Designing a nanobody against an SgcJ/EcaC family oxidoreductase

Target, an SgcJ/EcaC family oxidoreductase from Rhodobacterales, or possibly one domain of it: MNRICRTALAAAVVLQAATPVLADTGEMEAAQARWEAAFAAGDGAAAAADVFTEDARLLPPGAPVVEGREAIAAYWQGGWDAGVKDLKLGLIAVDRPSDDTMIETGTWTVTVPTEDGSTMEVSGKALVIWKKEADGVWRMAQDMWNGDS

Starting binder, a nanobody of 125 residues: QVQLVESGGGVVQTGDSLMLSCTVSGHNASSLPTGWFRQTPRKQREFVAAITNGDGSTIYGNSVKGRFTVSRDNAKNMVYLRMNSLKPEDTAVYFCAVITLLSGPLSDPSLYNYWGQGTQVTVSS

Backbone model:
Amino acid sequence: MNRICRTALAAAVVLQAATPVLADTGEMEAAQARWEAAFAAGDGAAAAADVFTEDARLLPPGAPVVEGREAIAAYWQGGWDAGVKDLKLGLIAVDRPSDDTMIETGTWTVTVPTEDGSTMEVSGKALVIWKKEADGVWRMAQDMWNGDS
Amino acid sequence: QVQLVESGGGVVQTGDSLMLSCTVSGHNASSLPTGWFRQTPRKQREFVAAITNGDGSTIYGNSVKGRFTVSRDNAKNMVYLRMNSLKPEDTAVYFCAVITLLSGPLSDPSLYNYWGQGTQVTVSS
């Protein structure tokens, strides 16, 4: 019967039109704020412990993967000691494949020193996997980024 | 503040070897990527080689691959460029430089925030 087939197709279309569960941006924004605060504090060991998972990975452009808290602490400390500052995070999207996983598509700006002794702003984008750990804290498990230019 | 001083330049003959040193102060040499660039009077800084922070992976420009080796001595806070089989085309001022934030490839001189004053290498035919 064409009406039953169309009703079944409409039911299938309703199922196909079911929107994915949109992630709660509040938790992501709070996690981003924690990373911004850790970035401003400039303490690599504290940042690695507080904001990254134990087996986290950084995926910087043009360089090998940085793996684990000790290497990650040293990575960020090097930049902070050399004058990288003023991390500002933006949010394009959050996907939540599970209750303990957020996938961030984000933007960032930082201030870096210039050759002439001044500073400039650098901007880019990131893909970050966040995990909610047993203590209830969201930490970065994988952080991949590159510059807009 | 980060400062870089190159040394070890000089006049050598075609086929000779030479080692350049980059003395790093104001940070640990293992903490940031260090690149070597060279410049002739025609003026664009040419990428020579780079060594990453941490594990010290290395990247080379096509014109020097197989002849030059970049390395780091963390205890002395120095980065080296060993140059073998030198040619007249290698004649240039050589600079070491440091990136504070990786936002693109290590071969891009515009990403480097701190630069040494350079050391002259002259290869006679």

The site on the target includes a helical stretch from Tyr75 to Ala82, nearby Val84, and a loop from Pro60 to Pro64. Strands supply Trp108, Val110, Val112, Pro113, Val122 and the segment from Trp145 to Gly147. The nanobody's CDR1 meets the helix, CDR2 meets the loop and helix, and CDR3 reaches across to the strands. Residues are numbered sequentially along each chain, not by an antibody scheme.

All structures and outcomes here are computed predictions that have not been checked by measurement. Each trial makes one swap in the current lead, the best design so far, beginning with the starting nanobody.

1. What does N53W do in CDR2, where the binder's Asn53 rests against the target's Tyr75? Result: The swap is predicted to impair binding severely and is dropped. The nanobody can no longer be placed reliably on the target, so there are no new contacts to read. The bulky indole may simply not fit where asparagine sits.

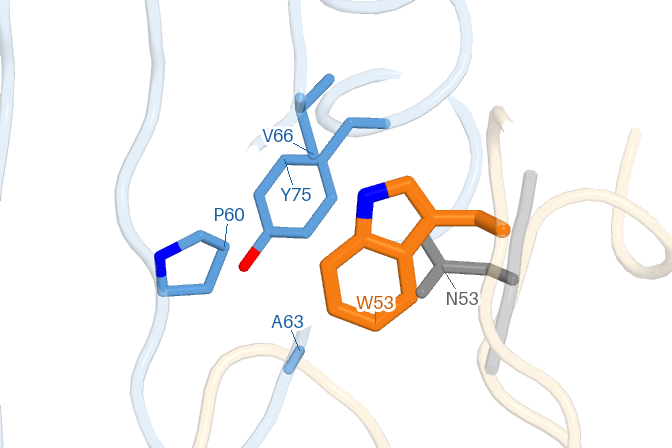
The N53W swap beside target Pro60, Ala63, Val66 and Tyr75, with the old side chain in gray, the new one in orange and target residues in blue. Throughout, dashed lines are the polar contacts of just the one model drawn; the description keeps to bonds found in a majority of the models.

2. How does L101N fare in CDR3, where Leu101 nestles among the target's Val84, Trp108, Val110, Val112 and Val122? Result: This variant is expected to be a far weaker binder, and the starting design remains the current lead. No trustworthy arrangement of the complex emerges. Asparagine is close to leucine in size, but its amide would probably give up water and find few hydrogen-bond partners in this hydrophobic pocket.

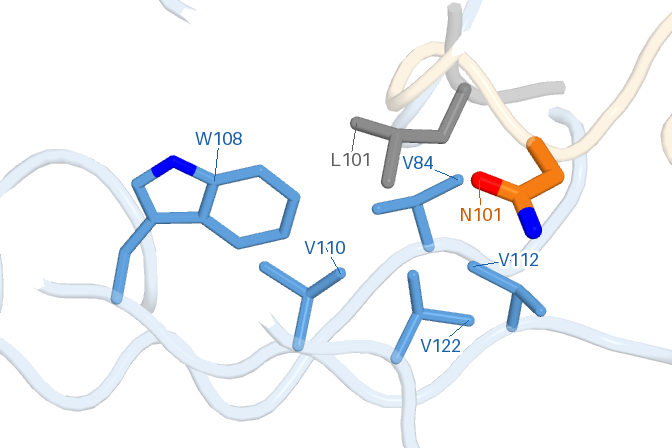
The L101N swap among target Val84, Trp108, Val110, Val112 and Val122.

3. What follows from T100V in CDR3, where Thr100 lies against the target's Ala82 and Pro113? Result: The swap is predicted to improve binding and becomes part of the current lead. Val100 touches target Ala82, Val84 and Val112, while the binder's neighboring Leu101 loses contact with Val84, Val110 and Val112. Valine keeps threonine's branched shape but has a methyl in place of the hydroxyl, which likely suits this nonpolar patch well enough to outweigh those losses.

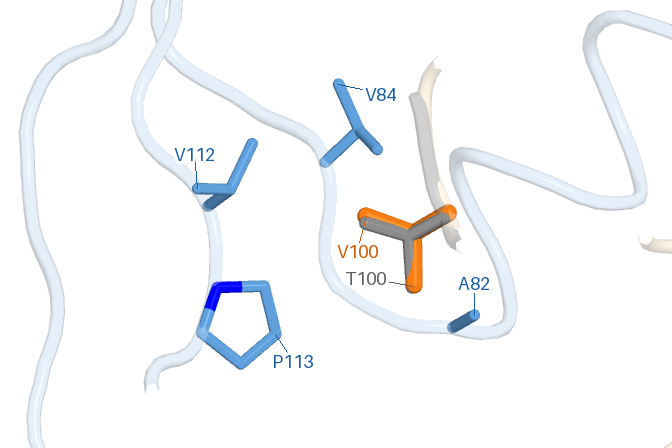
The T100V swap with target Ala82, Val84, Val112 and Pro113.

4. Does N28T matter in CDR1, where Asn28 makes no lasting contact with the target? Result: Predicted binding is about the same, and the swap is not kept. Thr28 does not engage the target either, which probably explains why exchanging these small polar residues has so little effect.

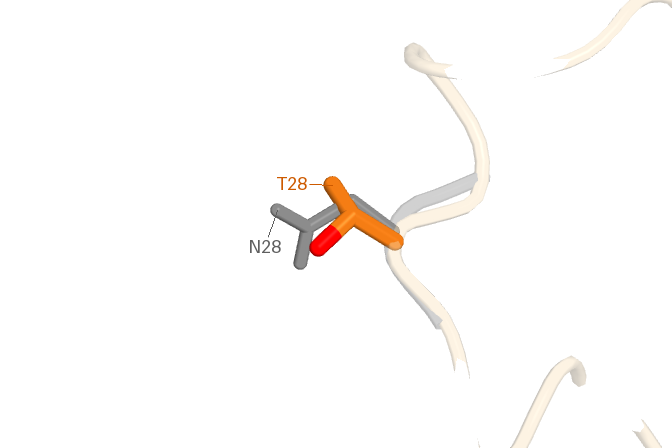
The N28T swap, with no target residue near enough to be drawn.

5. What is the effect of S103D in CDR3, where Ser103 forms a backbone-to-backbone hydrogen bond with the target's Gly147? Result: It is predicted to destabilize the complex greatly, so serine stays. Asp103 still hydrogen-bonds to the Gly147 backbone, but the pairing between the two main chains is gone, and the binder's Leu102 gains contact with target Ala63. A plausible reading is that a negative charge is costly near the target's Trp108 and Val122 and disturbs the backbone pairing.

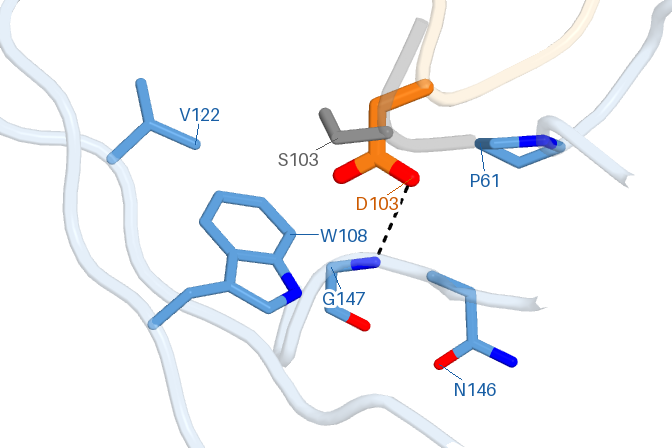
The S103D swap with target Pro61, Trp108, Val122, Asn146 and Gly147.

6. How does S103A compare, removing the hydroxyl from the same serine that pairs with target Gly147? Result: The variant is expected to bind about as well as the current lead, which keeps its place. Ala103 retains the main-chain hydrogen bond, suggesting that the serine hydroxyl contributes little.

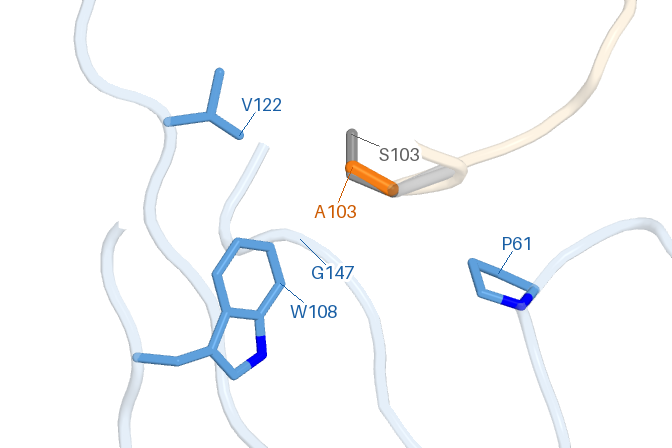
The S103A swap with target Pro61, Trp108, Val122 and Gly147.

7. What happens with Y114M in CDR3, where Tyr114 hydrogen-bonds to the backbone of target Ala82 and leans on both Ala82 and Pro113? Result: A much weaker binder is expected, and tyrosine is retained. Met114 touches Pro113 but loses both interactions with Ala82. Elsewhere, the binder's Leu101 regains target Val84, and its Asn113 forms a main-chain hydrogen bond with target Glu115. These gains apparently cannot replace a rigid ring tipped with a hydroxyl, which can pack and hydrogen-bond at once.

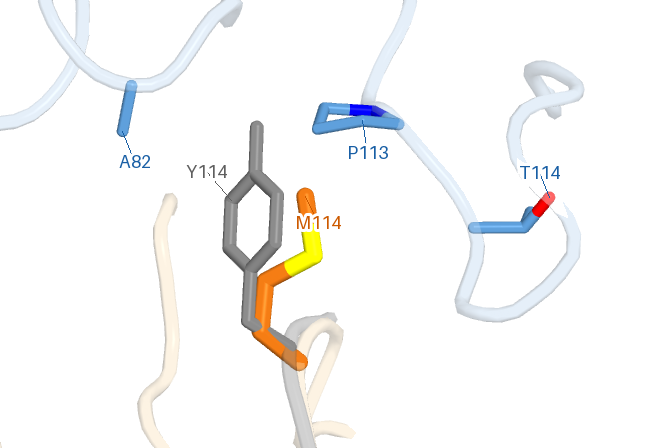
The Y114M swap with target Ala82, Pro113 and Thr114.

8. What does G104F do in CDR3, where Gly104 only grazes the target's Pro61? Result: The swap is predicted to destabilize the complex severely and is discarded. The nanobody's position becomes too uncertain to assign contacts. A phenyl ring may crowd the target's loop, or CDR3 may need a backbone bend that glycine adopts more easily than other residues.

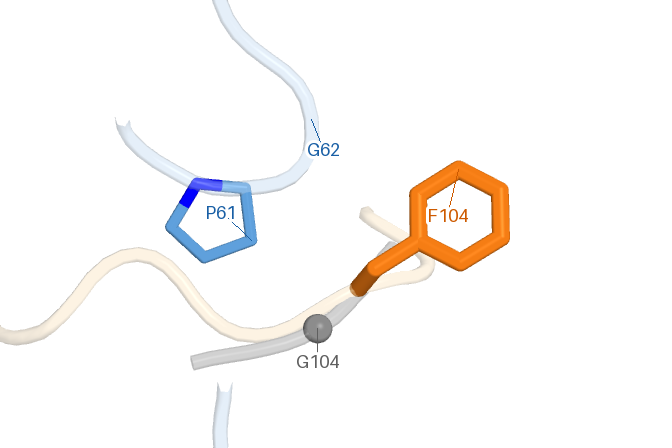
The G104F swap beside target Pro61 and Gly62.

9. How does S103F fare, putting an aromatic ring where the binder's Ser103 pairs with the backbone of target Gly147? Result: Little change in binding is predicted, and the current lead stands. Phe103 preserves the main-chain hydrogen bond and also lies against target Trp108, Val122 and Gly147. There seems to be room for a large nonpolar group, though the contacts do not explain why the added packing brings no gain.

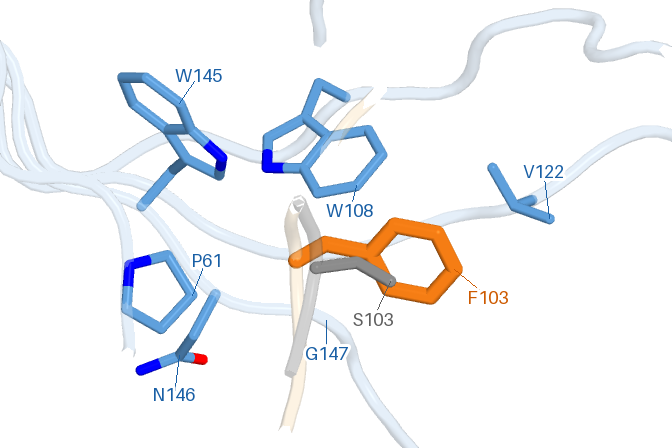
The S103F swap with target Pro61, Trp108, Val122, Trp145, Asn146 and Gly147.

10. What comes of L106R in CDR3, where Leu106 lightly brushes the target's Gly62? Result: It is predicted to impair binding greatly, so leucine stays. Arg106 adds a hydrogen bond to the Gly62 backbone, and the contacts alone do not account for the loss. Perhaps leucine helps support the shape of CDR3 in a way that a long, charged side chain cannot.

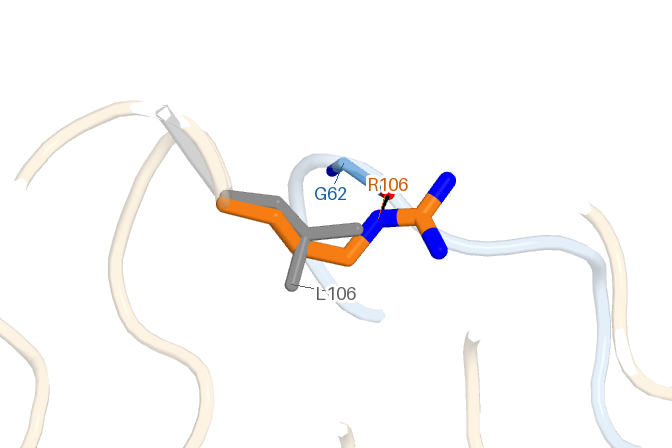
The L106R swap beside target Gly62.

11. What is the effect of S31N in CDR1, where Ser31 makes only marginal contact with the target's Gly78? Result: The predicted stability of the complex is essentially unchanged, and the swap is not carried forward. Asn31 has no persistent partner on the target. The position probably lies too near the rim for this polar exchange to count.

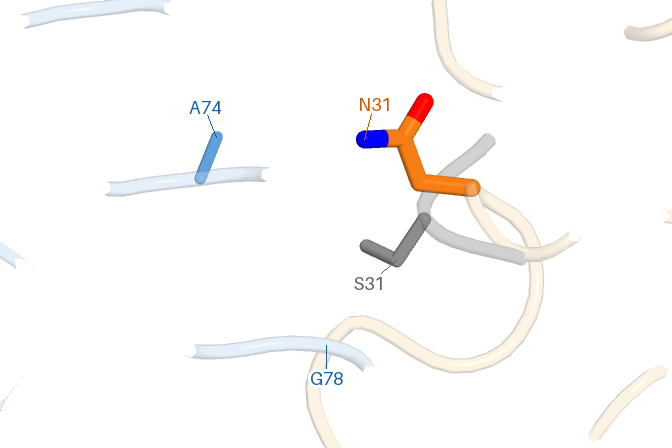
The S31N swap near target Ala74 and Gly78.

12. What does S103P do at the CDR3 serine whose main chain bonds to target Gly147? Result: The variant is expected to be a far weaker binder and is set aside. No dependable model of the bound nanobody results. Proline lacks a backbone amide hydrogen and restricts the chain's angles, and either feature could break the pairing that serine, alanine and phenylalanine all maintain.

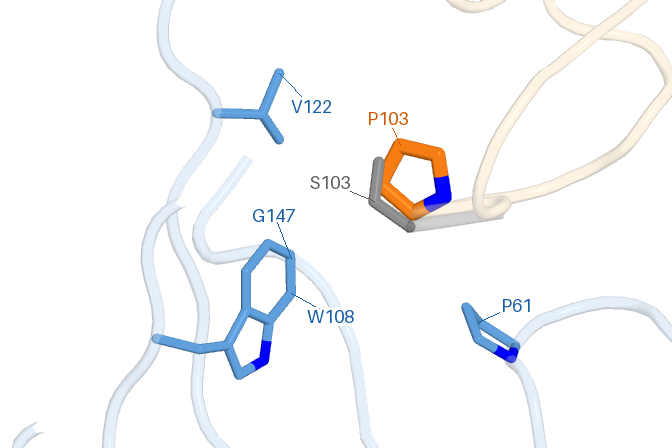
The S103P swap with target Pro61, Trp108, Val122 and Gly147.

13. How does L101F fare in CDR3, where Leu101 of the current lead sits against the target's Trp108? Result: The swap is predicted to stabilize the complex and joins T100V in the current lead. Phe101 keeps Trp108 and also reaches target Trp76, Val84, Val110 and Trp145. The larger, flat ring likely fills this tryptophan-lined pocket more completely than leucine, while offering the nonpolar surface that asparagine lacks.

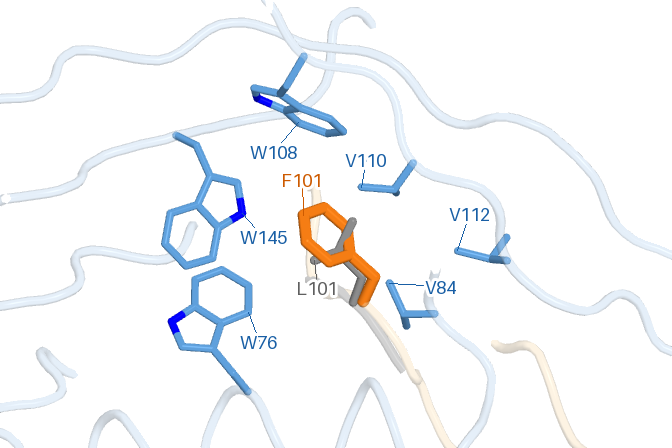
The L101F swap among target Trp76, Val84, Trp108, Val110, Val112 and Trp145.

14. What follows from N113H in CDR3, where the binder's Asn113 rests on the target's Pro113 and hydrogen-bonds to its backbone? Result: A weaker binder is expected, so asparagine stays. His113 loses the hydrogen bond and merely skims target Val112, Pro113 and Glu115. The binder's Phe101 also parts from target Trp76, and its Trp115 from target Glu115. The imidazole probably cannot reproduce the amide's geometry, and the mismatch may shift nearby parts of the interface.

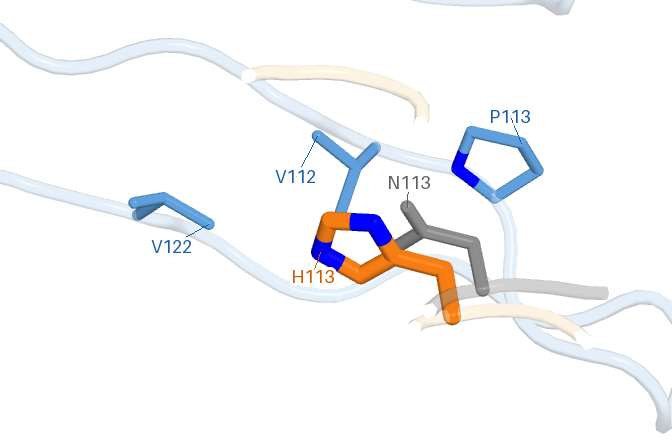
The N113H swap with target Val112, Pro113 and Val122.

15. What does N28T do now that the binder carries Phe101, with Asn28 in CDR1 still lacking a regular target contact? Result: Predicted binding again holds about level, and the current lead is unchanged. Thr28 remains unengaged, consistent with a position outside the working interface.

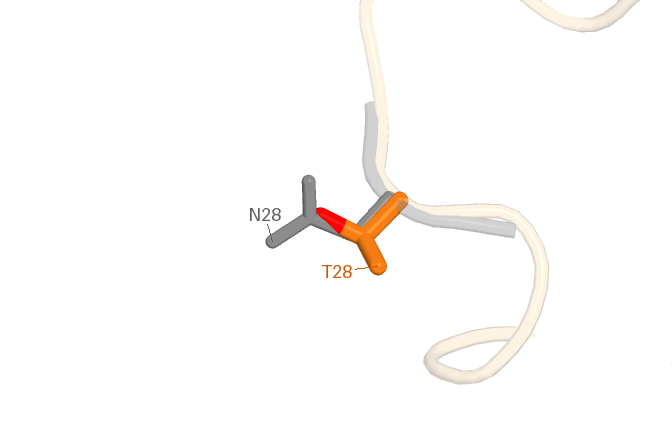
The N28T swap, with no target residue within drawing distance.

16. How does S103A behave alongside the binder's Phe101, with Ser103 still paired to the backbone of target Gly147? Result: The complex is predicted to be about as stable as before, and serine is kept. Ala103 makes the same hydrogen bond, which again suggests that the main chain does the work here.

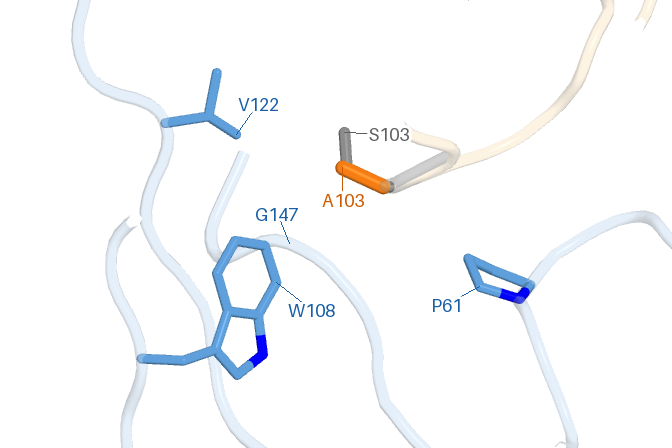
The S103A swap near target Pro61, Trp108, Val122 and Gly147.

17. What happens with N113Y, replacing the binder's Asn113, which touches target Pro113 and bonds to its backbone? Result: The swap is predicted to impair binding and is not adopted. Tyr113 settles against target Val112 and Met120 instead, without the hydrogen bond, and the binder's Val100 loses a contact with Pro113 that it makes in the current lead. As with histidine, a ring seems a poor substitute for the compact amide, even when it finds new packing.

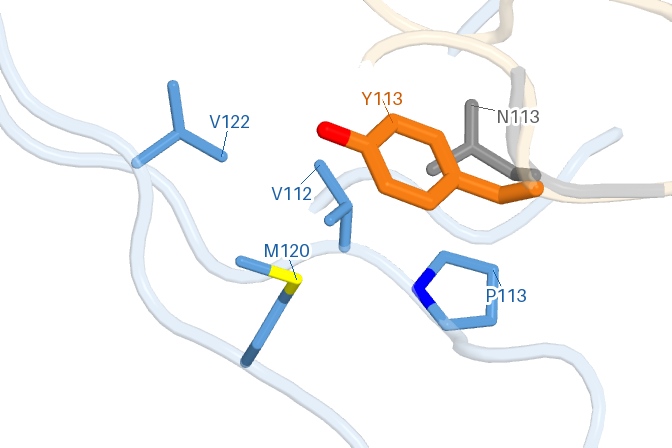
The N113Y swap with target Val112, Pro113, Met120 and Val122.

The best design overall carries T100V/L101F. It is expected to be a much stronger binder than the starting nanobody, and its interface is modelled with confidence.

Final sequence: QVQLVESGGGVVQTGDSLMLSCTVSGHNASSLPTGWFRQTPRKQREFVAAITNGDGSTIYGNSVKGRFTVSRDNAKNMVYLRMNSLKPEDTAVYFCAVIVFLSGPLSDPSLYNYWGQGTQVTVSS

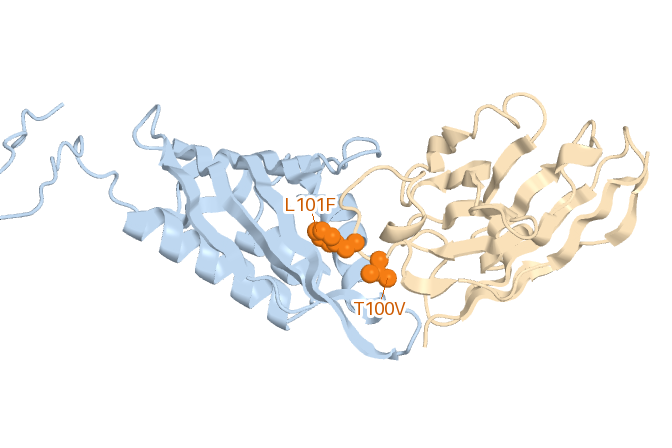
The whole final complex, with the target in pale blue, the binder in pale orange and the T100V/L101F side chains as orange spheres.

What does this target want from a binder? The predictions favor a hydrophobic center in CDR3. That means a compact, nonpolar valine at binder position 100, against target Ala82, Val84, Val112 and Pro113, and an aromatic phenylalanine at 101, in the pocket lined by Trp76, Trp108 and Trp145.

Around this center they favor hydrogen bonds to the target's backbone. The binder's Leu102 bonds to Trp145 through its own main chain, and position 103 pairs with Gly147, where serine, alanine and phenylalanine serve about equally. The binder's Asn113 and Tyr114 bond to target Pro113 and Ala82, respectively, and outperform the replacements tried. Further packing comes from the binder's Val2, Leu32, Thr52, Asp55, Ser57 and Trp115, whose side-chain preferences, like that of Leu102, are untested. The polar swaps at 28 and 31 make little difference.

The predictions argue against polar asparagine at binder position 101, aspartate or proline at 103, bulky rings at 53 and 104, and arginine at 106. They also disfavor giving up the hydrogen bonds at 113 and 114, even in exchange for new contacts.